# Edits to a minibinder against adenylyl-sulfate kinase

The target is adenylyl-sulfate kinase from Myxococcota.

Target sequence: MSRVVWITGRPASGKTTLARAIVAELTRLGERATLVDSDEVRAVITPEATYTPEERRLVYRTIAYMAHRLDVAGTRPVVAATANDESLRAEAMRITGGHTLVLADAPLATCEARDPKGLYRRAREGLSATLPGVGVPFERPDDADLVVDTANEPPELAARRVVEWLRHREKLHAG

Starting binder sequence: MTFDEMYLKILKKYNIKEEKVKGYYEFFDTEIEIAKKEYPNNKKFIERFIYTMYKDLERAVKKIKKKQ

A model of the two together, with the target as the first chain:
Amino acid sequence: MSRVVWITGRPASGKTTLARAIVAELTRLGERATLVDSDEVRAVITPEATYTPEERRLVYRTIAYMAHRLDVAGTRPVVAATANDESLRAEAMRITGGHTLVLADAPLATCEARDPKGLYRRAREGLSATLPGVGVPFERPDDADLVVDTANEPPELAARRVVEWLRHREKLHAG
Amino acid sequence: MTFDEMYLKILKKYNIKEEKVKGYYEFFDTEIEIAKKEYPNNKKFIERFIYTMYKDLERAVKKIKKKQ
């Protein structure tokens, strides 16, 4: 059973904030956990990001493999990455061996208003045609284990719920 | 509609034995009770949260049904 947690969602949906809160909660409970953030991975492997289909596949395969290796080594990976279409998410599931999928859900208008990196603005100006959810669609998963309404649910409450879900699932498989 | 009524609706919709999914119901029911205790005066949030738990429960049941 994979112990990887993958937070998907639109850009600016609150994925990283939620992922950090989950890591903090696991750490408070004495579990080794670490954030794997797609922006940080991109800064290393694709520092001049283009978001082409080939680049997105490279980034998400790398993240999934890194997460799998961290899991095997005894640290629970908490991934924050859009993985905008079902085929990318399905491949990530195969690489990790079947991770928990959490959707960080916020309305598009909320994400556009947040736009902390200017990615939606750049896509509207034609400067980032491949941005998931603006340039290329974000395919909302219908198979998420949990959905978190990041516009309304405090991240600490959501993180405790996600962590309790992980422990509940582990109990069902251990019995 | 109460969360218990939502659960019964799910059991009927997917024609699934309660024994297979009762643990998931109990988990989400507990999460609802926690939220009610922490936010006792925020009825809008609690209503939205219950609906979120209902949809999370439905997805869990749907996944179990697909394993057949």

All structures and effects reported here come from computational prediction, not from measurement.

## Step 1: phenylalanine 27 to serine, lysine 63 to histidine

Changing phenylalanine 27 to serine and lysine 63 to histidine in the binder is expected to lower affinity sharply. Phe27, in helix 2, originally rests against the target's Glu164, Trp165 and His168. Lys63, in helix 3, forms a salt bridge with target Asp145 and a hydrogen bond to the Asp143 backbone. The variant cannot be placed reliably, and losing either the large ring or the dependable positive charge could be responsible.

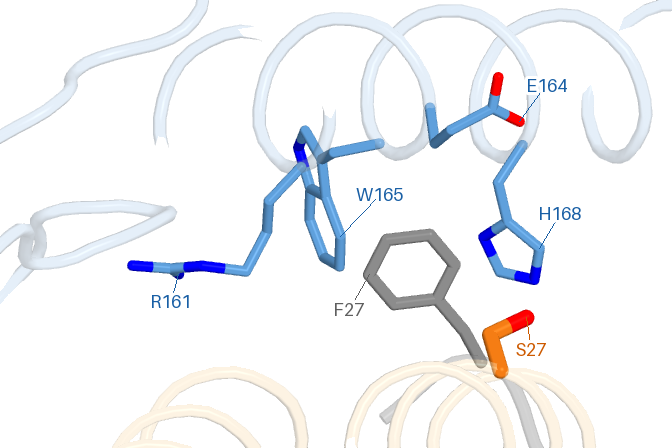
Phenylalanine 27 to serine, laid onto the earlier design's pose, with the old side chain gray, the new one orange and target Arg161, Glu164, Trp165 and His168 blue. These views use one predicted model apiece and draw its polar contacts as dashes; the text counts only contacts that most of the models share.

## Step 2: tyrosine 24 to arginine

If tyrosine 24 is changed to arginine, binding is predicted to weaken greatly. In helix 2, the tyrosine lies against the target's Trp165, His168 and Leu172, whereas arginine only grazes the last two. A flexible, charged chain appears to be a poor substitute for a ring on this largely aromatic and nonpolar patch.

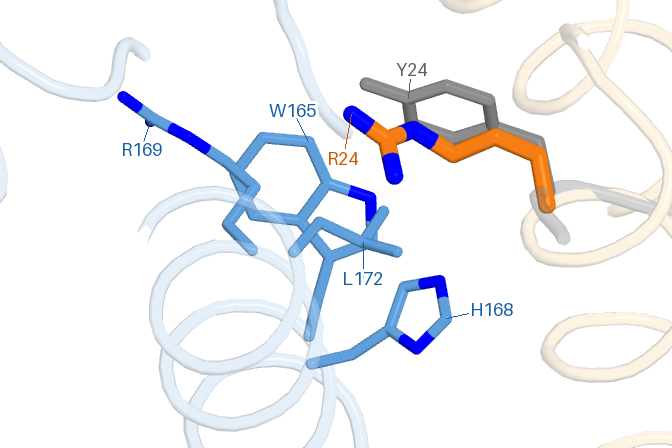
Tyrosine 24 to arginine, beside target Trp165, His168 and Leu172.

## Step 3: phenylalanine 27 to tryptophan

Carrying phenylalanine 27 to tryptophan, the binder is expected to attach far less firmly. No dependable binding pose emerges. Aromatic character alone is therefore not enough here, and the larger double ring may not fit against the target's Glu164, Trp165 and His168.

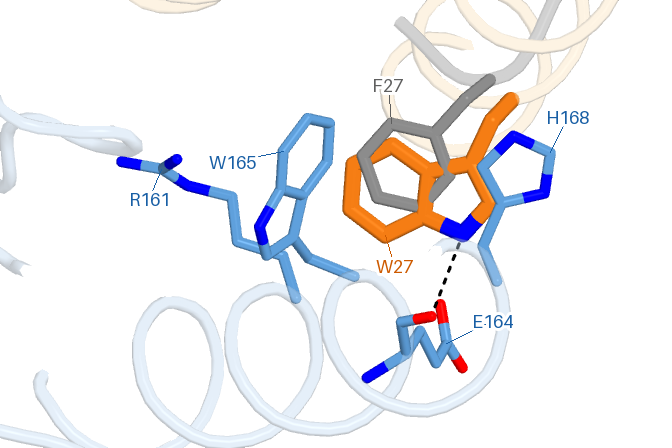
Phenylalanine 27 to tryptophan, beside target Glu164, Trp165 and His168.

## Step 4: tyrosine 39 to isoleucine, aspartate 56 to proline

Together, tyrosine 39 to isoleucine and aspartate 56 to proline are predicted to be strongly affinity-reducing. The binder's Tyr39 sits in a loop and touches target Pro154. Its Asp56, in helix 3, contacts target Leu146, hydrogen-bonds to the Val147 backbone and pairs with Arg161. The variant's placement is uncertain. Proline removes the carboxylate and may distort the helix, although the isoleucine could also contribute.

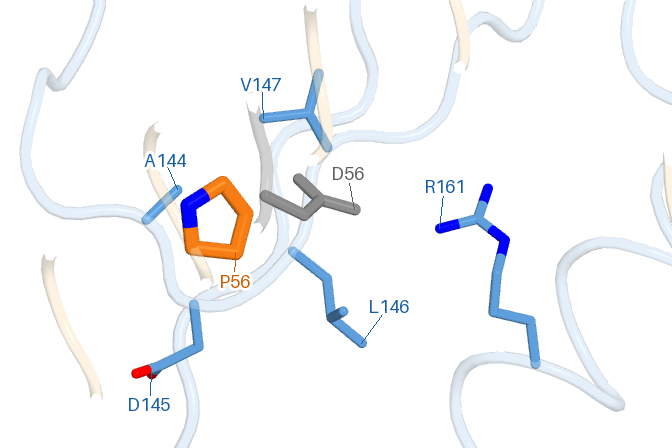
Aspartate 56 to proline, beside target Leu146, Val147 and Arg161.

## Step 5: arginine 59 to methionine, lysine 63 to tyrosine

The predicted outcome of arginine 59 to methionine with lysine 63 to tyrosine is a large loss of binding. Both original residues reach from helix 3 to an acidic target loop, Arg59 bonding to the Ala144 backbone and Lys63 engaging Asp143 and Asp145. The variant has no trustworthy pose. Removing two positive charges plausibly spoils the match to this loop.

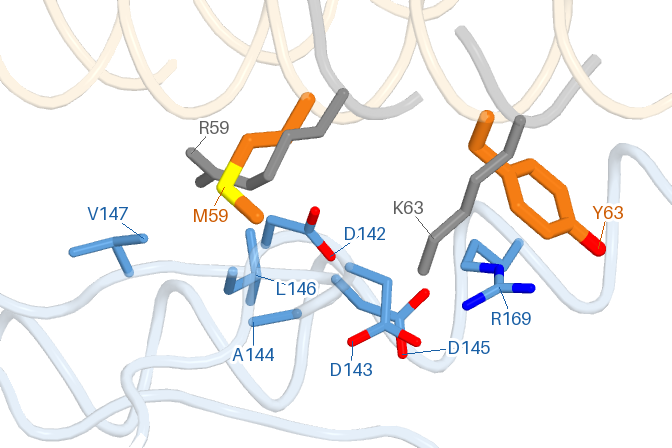
Arginine 59 to methionine and lysine 63 to tyrosine, beside target Asp143, Ala144 and Asp145.

## Step 6: aspartate 56 to glutamate

With aspartate 56 changed to glutamate, the binder's modelled hold on the target is much looser. The charge is unchanged, yet the complex is no longer predicted with confidence. One extra methylene may prevent the carboxylate from meeting both the target's Val147 backbone and Arg161.

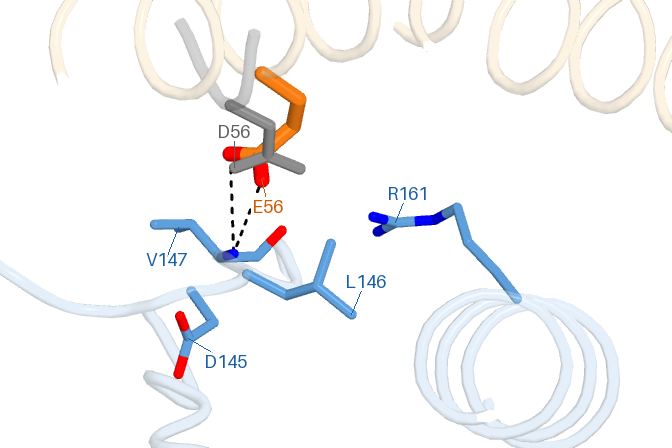
Aspartate 56 to glutamate, beside target Leu146, Val147 and Arg161.

## Step 7: arginine 48 to lysine, arginine 59 to isoleucine

Arginine 48 to lysine and arginine 59 to isoleucine, both in helix 3, are together expected to lower affinity substantially. Lys48 keeps the arginine's hydrogen bond and packing with target Asn152. Ile59 touches target Asp145 but cannot make the side-chain hydrogen bond to the Ala144 backbone. This makes position 59 the likelier cause, though neither edit is tested alone.

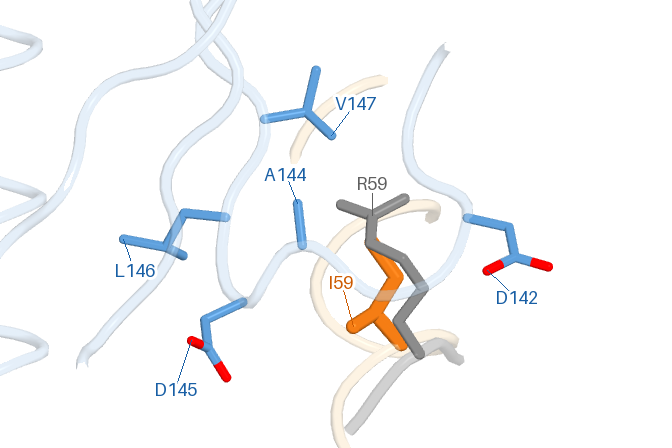
Arginine 59 to isoleucine, beside target Ala144 and Asp145.

## Step 8: phenylalanine 27 to methionine, aspartate 56 to tyrosine

If phenylalanine 27 becomes methionine and aspartate 56 becomes tyrosine, binding is predicted to weaken severely. The variant finds no reliable position on the target. Methionine gives up the ring facing target Trp165, while tyrosine puts a bulky neutral group where a short acid paired with target Arg161. Either could account for the loss.

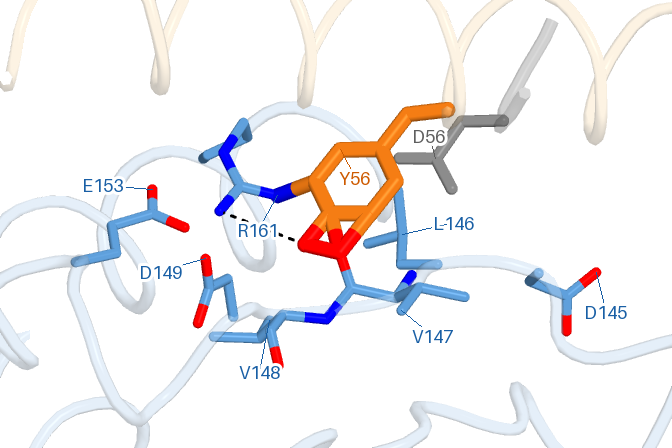
Aspartate 56 to tyrosine, beside target Leu146, Val147 and Arg161.

## Step 9: glutamate 31 to aspartate, glutamate 38 to aspartate

Carrying glutamate 31 to aspartate and glutamate 38 to aspartate, the binder is expected to attach less firmly. Both shortened helix 2 residues keep their partners: Asp31 touches target Arg161, and Asp38 retains the salt bridge to target Arg160. However, Asp31 now lies near the target's Glu164, and repulsion between the two acids may explain the decline.

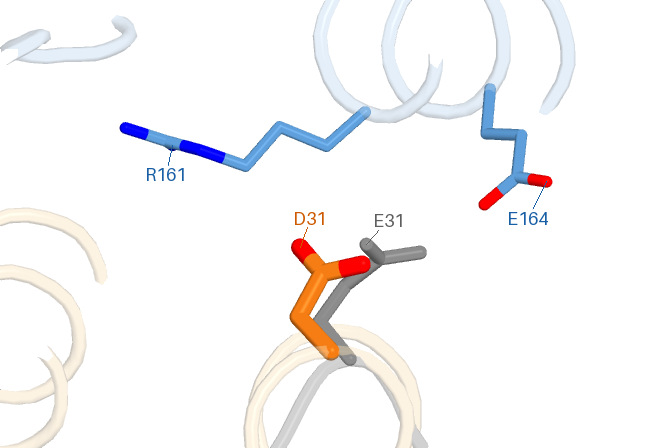
Glutamate 31 to aspartate, beside target Arg161 and Glu164.

## Step 10: tyrosine 39 to phenylalanine, methionine 53 to tryptophan

The pairing of tyrosine 39 to phenylalanine with methionine 53 to tryptophan is computed to reduce affinity greatly. Met53, in helix 3, originally lies against target Arg161, and the variant yields no credible pose. Tryptophan may crowd that site, but a role for the hydroxyl lost near target Pro154 cannot be excluded.

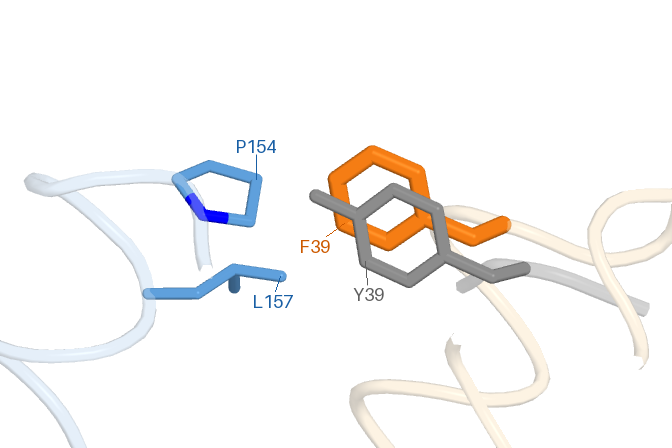
Tyrosine 39 to phenylalanine, beside target Pro154 and Leu157.

## Step 11: tyrosine 24 to tryptophan

The predicted outcome of tyrosine 24 to tryptophan is no real change in binding, and the edit is not kept. Trp24 preserves the contacts with target Trp165, His168 and Leu172 and adds Arg169. Elsewhere, binder Arg59 loses its bond to target Ala144 and approaches the like-charged Arg140. Set against step 2, this suggests that position 24 needs an aromatic ring but tolerates a larger one.

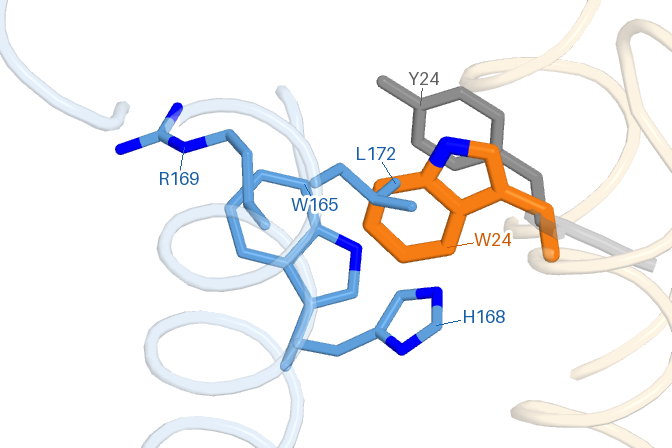
Tyrosine 24 to tryptophan, beside target Trp165, His168, Arg169 and Leu172.

## Step 12: phenylalanine 27 to methionine, glutamate 31 to leucine

With phenylalanine 27 changed to methionine and glutamate 31 to leucine, the predicted hold is far looser. Both new side chains touch the same target residues as before, so the local contacts do not explain the result. Further away, binder Asp56 and Arg59 lose their hydrogen bonds to the target backbone, which may reflect a shift in how the binder sits.

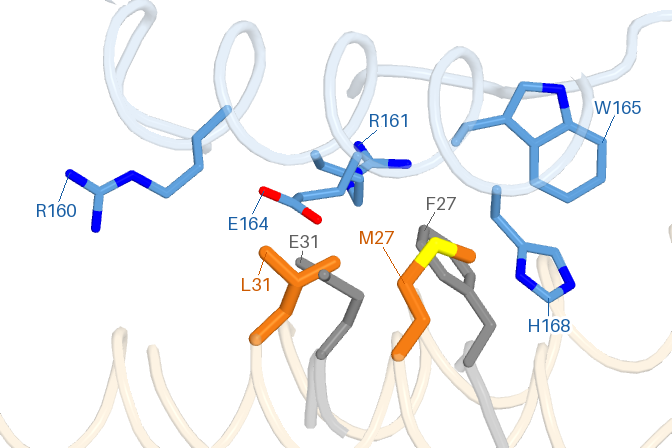
Phenylalanine 27 to methionine and glutamate 31 to leucine, beside target Arg161, Glu164, Trp165 and His168.

## Step 13: tyrosine 24 to arginine, alanine 60 to leucine

Tyrosine 24 to arginine combined with alanine 60 to leucine is expected to lower affinity steeply. Ala60, in helix 3, makes only marginal contact with target Trp165, and the variant's pose is too uncertain to interpret. Arg24 alone already causes a large predicted loss, so all that can be said of leucine is that it provides no rescue.

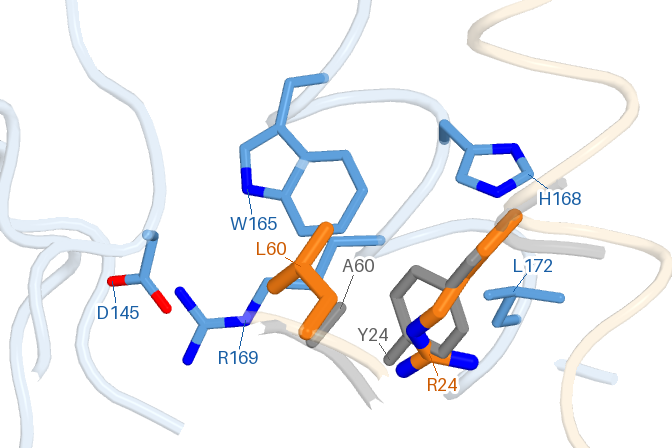
Tyrosine 24 to arginine and alanine 60 to leucine, beside target Trp165, His168 and Leu172.

## Step 14: glycine 23 to serine

If glycine 23 is changed to serine, binding is predicted to improve, and this variant becomes the running best. The residue's backbone hydrogen-bonds to target His168 both before and after, so no new contact explains the gain. Serine is less flexible than glycine and may steady this part of helix 2.

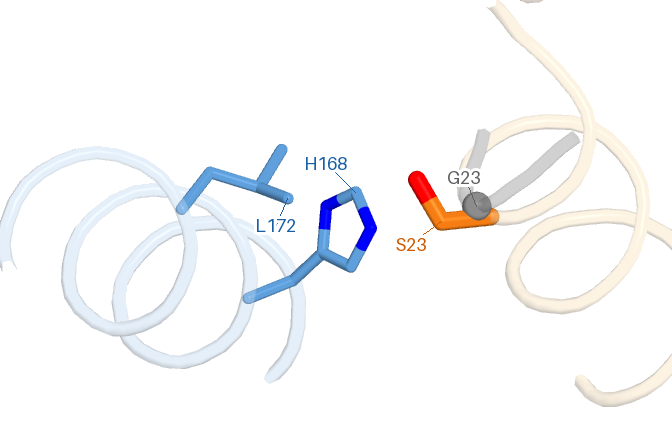
Glycine 23 to serine, beside target His168 and Leu172.

## Step 15: glutamate 31 to alanine

Carrying glutamate 31 to alanine, the binder is expected to attach about as firmly as the running best, and the edit is not retained. Contact with target Arg161 nearly disappears, while binder Tyr39, Thr52 and Arg59 gain contacts with target Leu157, Val147 and Asp143, respectively. The glutamate seems to offer little net benefit.

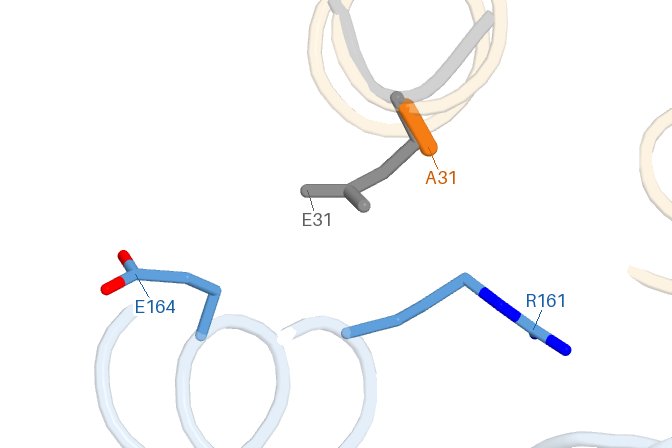
Glutamate 31 to alanine, beside target Arg161 and Glu164.

## Step 16: glutamate 31 to glutamine, arginine 48 to lysine

Glutamate 31 to glutamine with arginine 48 to lysine is predicted to be affinity-enhancing, and both edits join Ser23 in the running best. Gln31 still packs against target Arg161 and now hydrogen-bonds to Glu164. Lys48 lacks the arginine's bond to target Asn152 and only brushes that residue and Asp149. The additional contacts from step 15 reappear, but they brought no gain there. A neutral amide beside the target's acid is thus a plausible explanation, although neither edit is isolated.

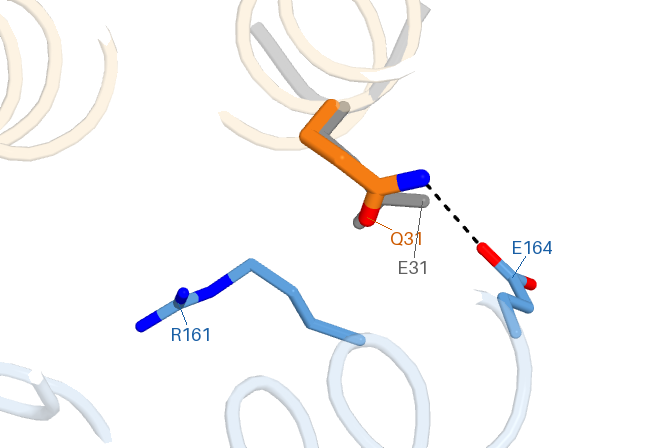
Glutamate 31 to glutamine, beside target Arg161 and Glu164.

## The resulting design

The best design overall carries glycine 23 to serine, glutamate 31 to glutamine and arginine 48 to lysine. Its interface is modelled with confidence, and its predicted binding is far better than that of the starting design.

Final binder sequence: MTFDEMYLKILKKYNIKEEKVKSYYEFFDTQIEIAKKEYPNNKKFIEKFIYTMYKDLERAVKKIKKKQ

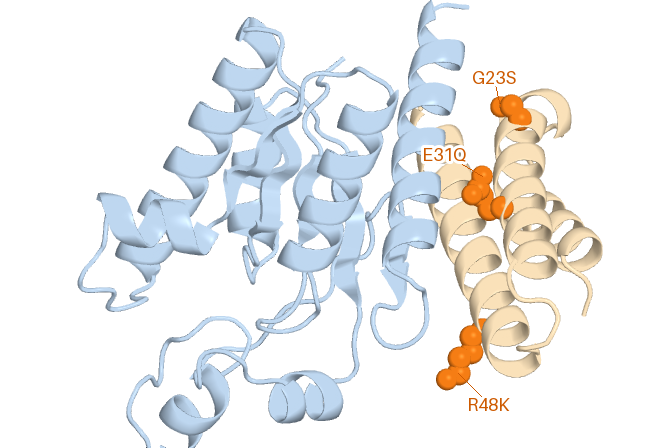
The final complex, with the target pale blue, the binder pale orange and the side chains that differ from the start as orange spheres.

## What the target wants from a binder

The predictions favor aromatic rings against the target helix bearing Trp165 and His168. Binder position 24 accepts tyrosine or tryptophan but not arginine, while position 27 does best with phenylalanine. Serine is preferred to glycine at position 23.

At the target's strand, the predictions favor aspartate at binder position 56, linking the Val147 backbone to Arg161. Even glutamate is poorly tolerated. Binder Arg59 and Lys63 appear to suit the acidic loop from Asp143 to Asp145, although they are replaced only in paired edits.

Beside target Arg161 and Glu164, binder position 31 needs no charge, and the best design uses glutamine. That design also keeps Glu38 paired with target Arg160, along with packing from binder Phe28, Tyr39, Phe45, Phe49 and Met53, none of which is tested alone.

The predictions argue against resizing binder residues 27 and 56, stripping positive charge from the face that meets the acidic loop, or bringing an acid close to target Glu164.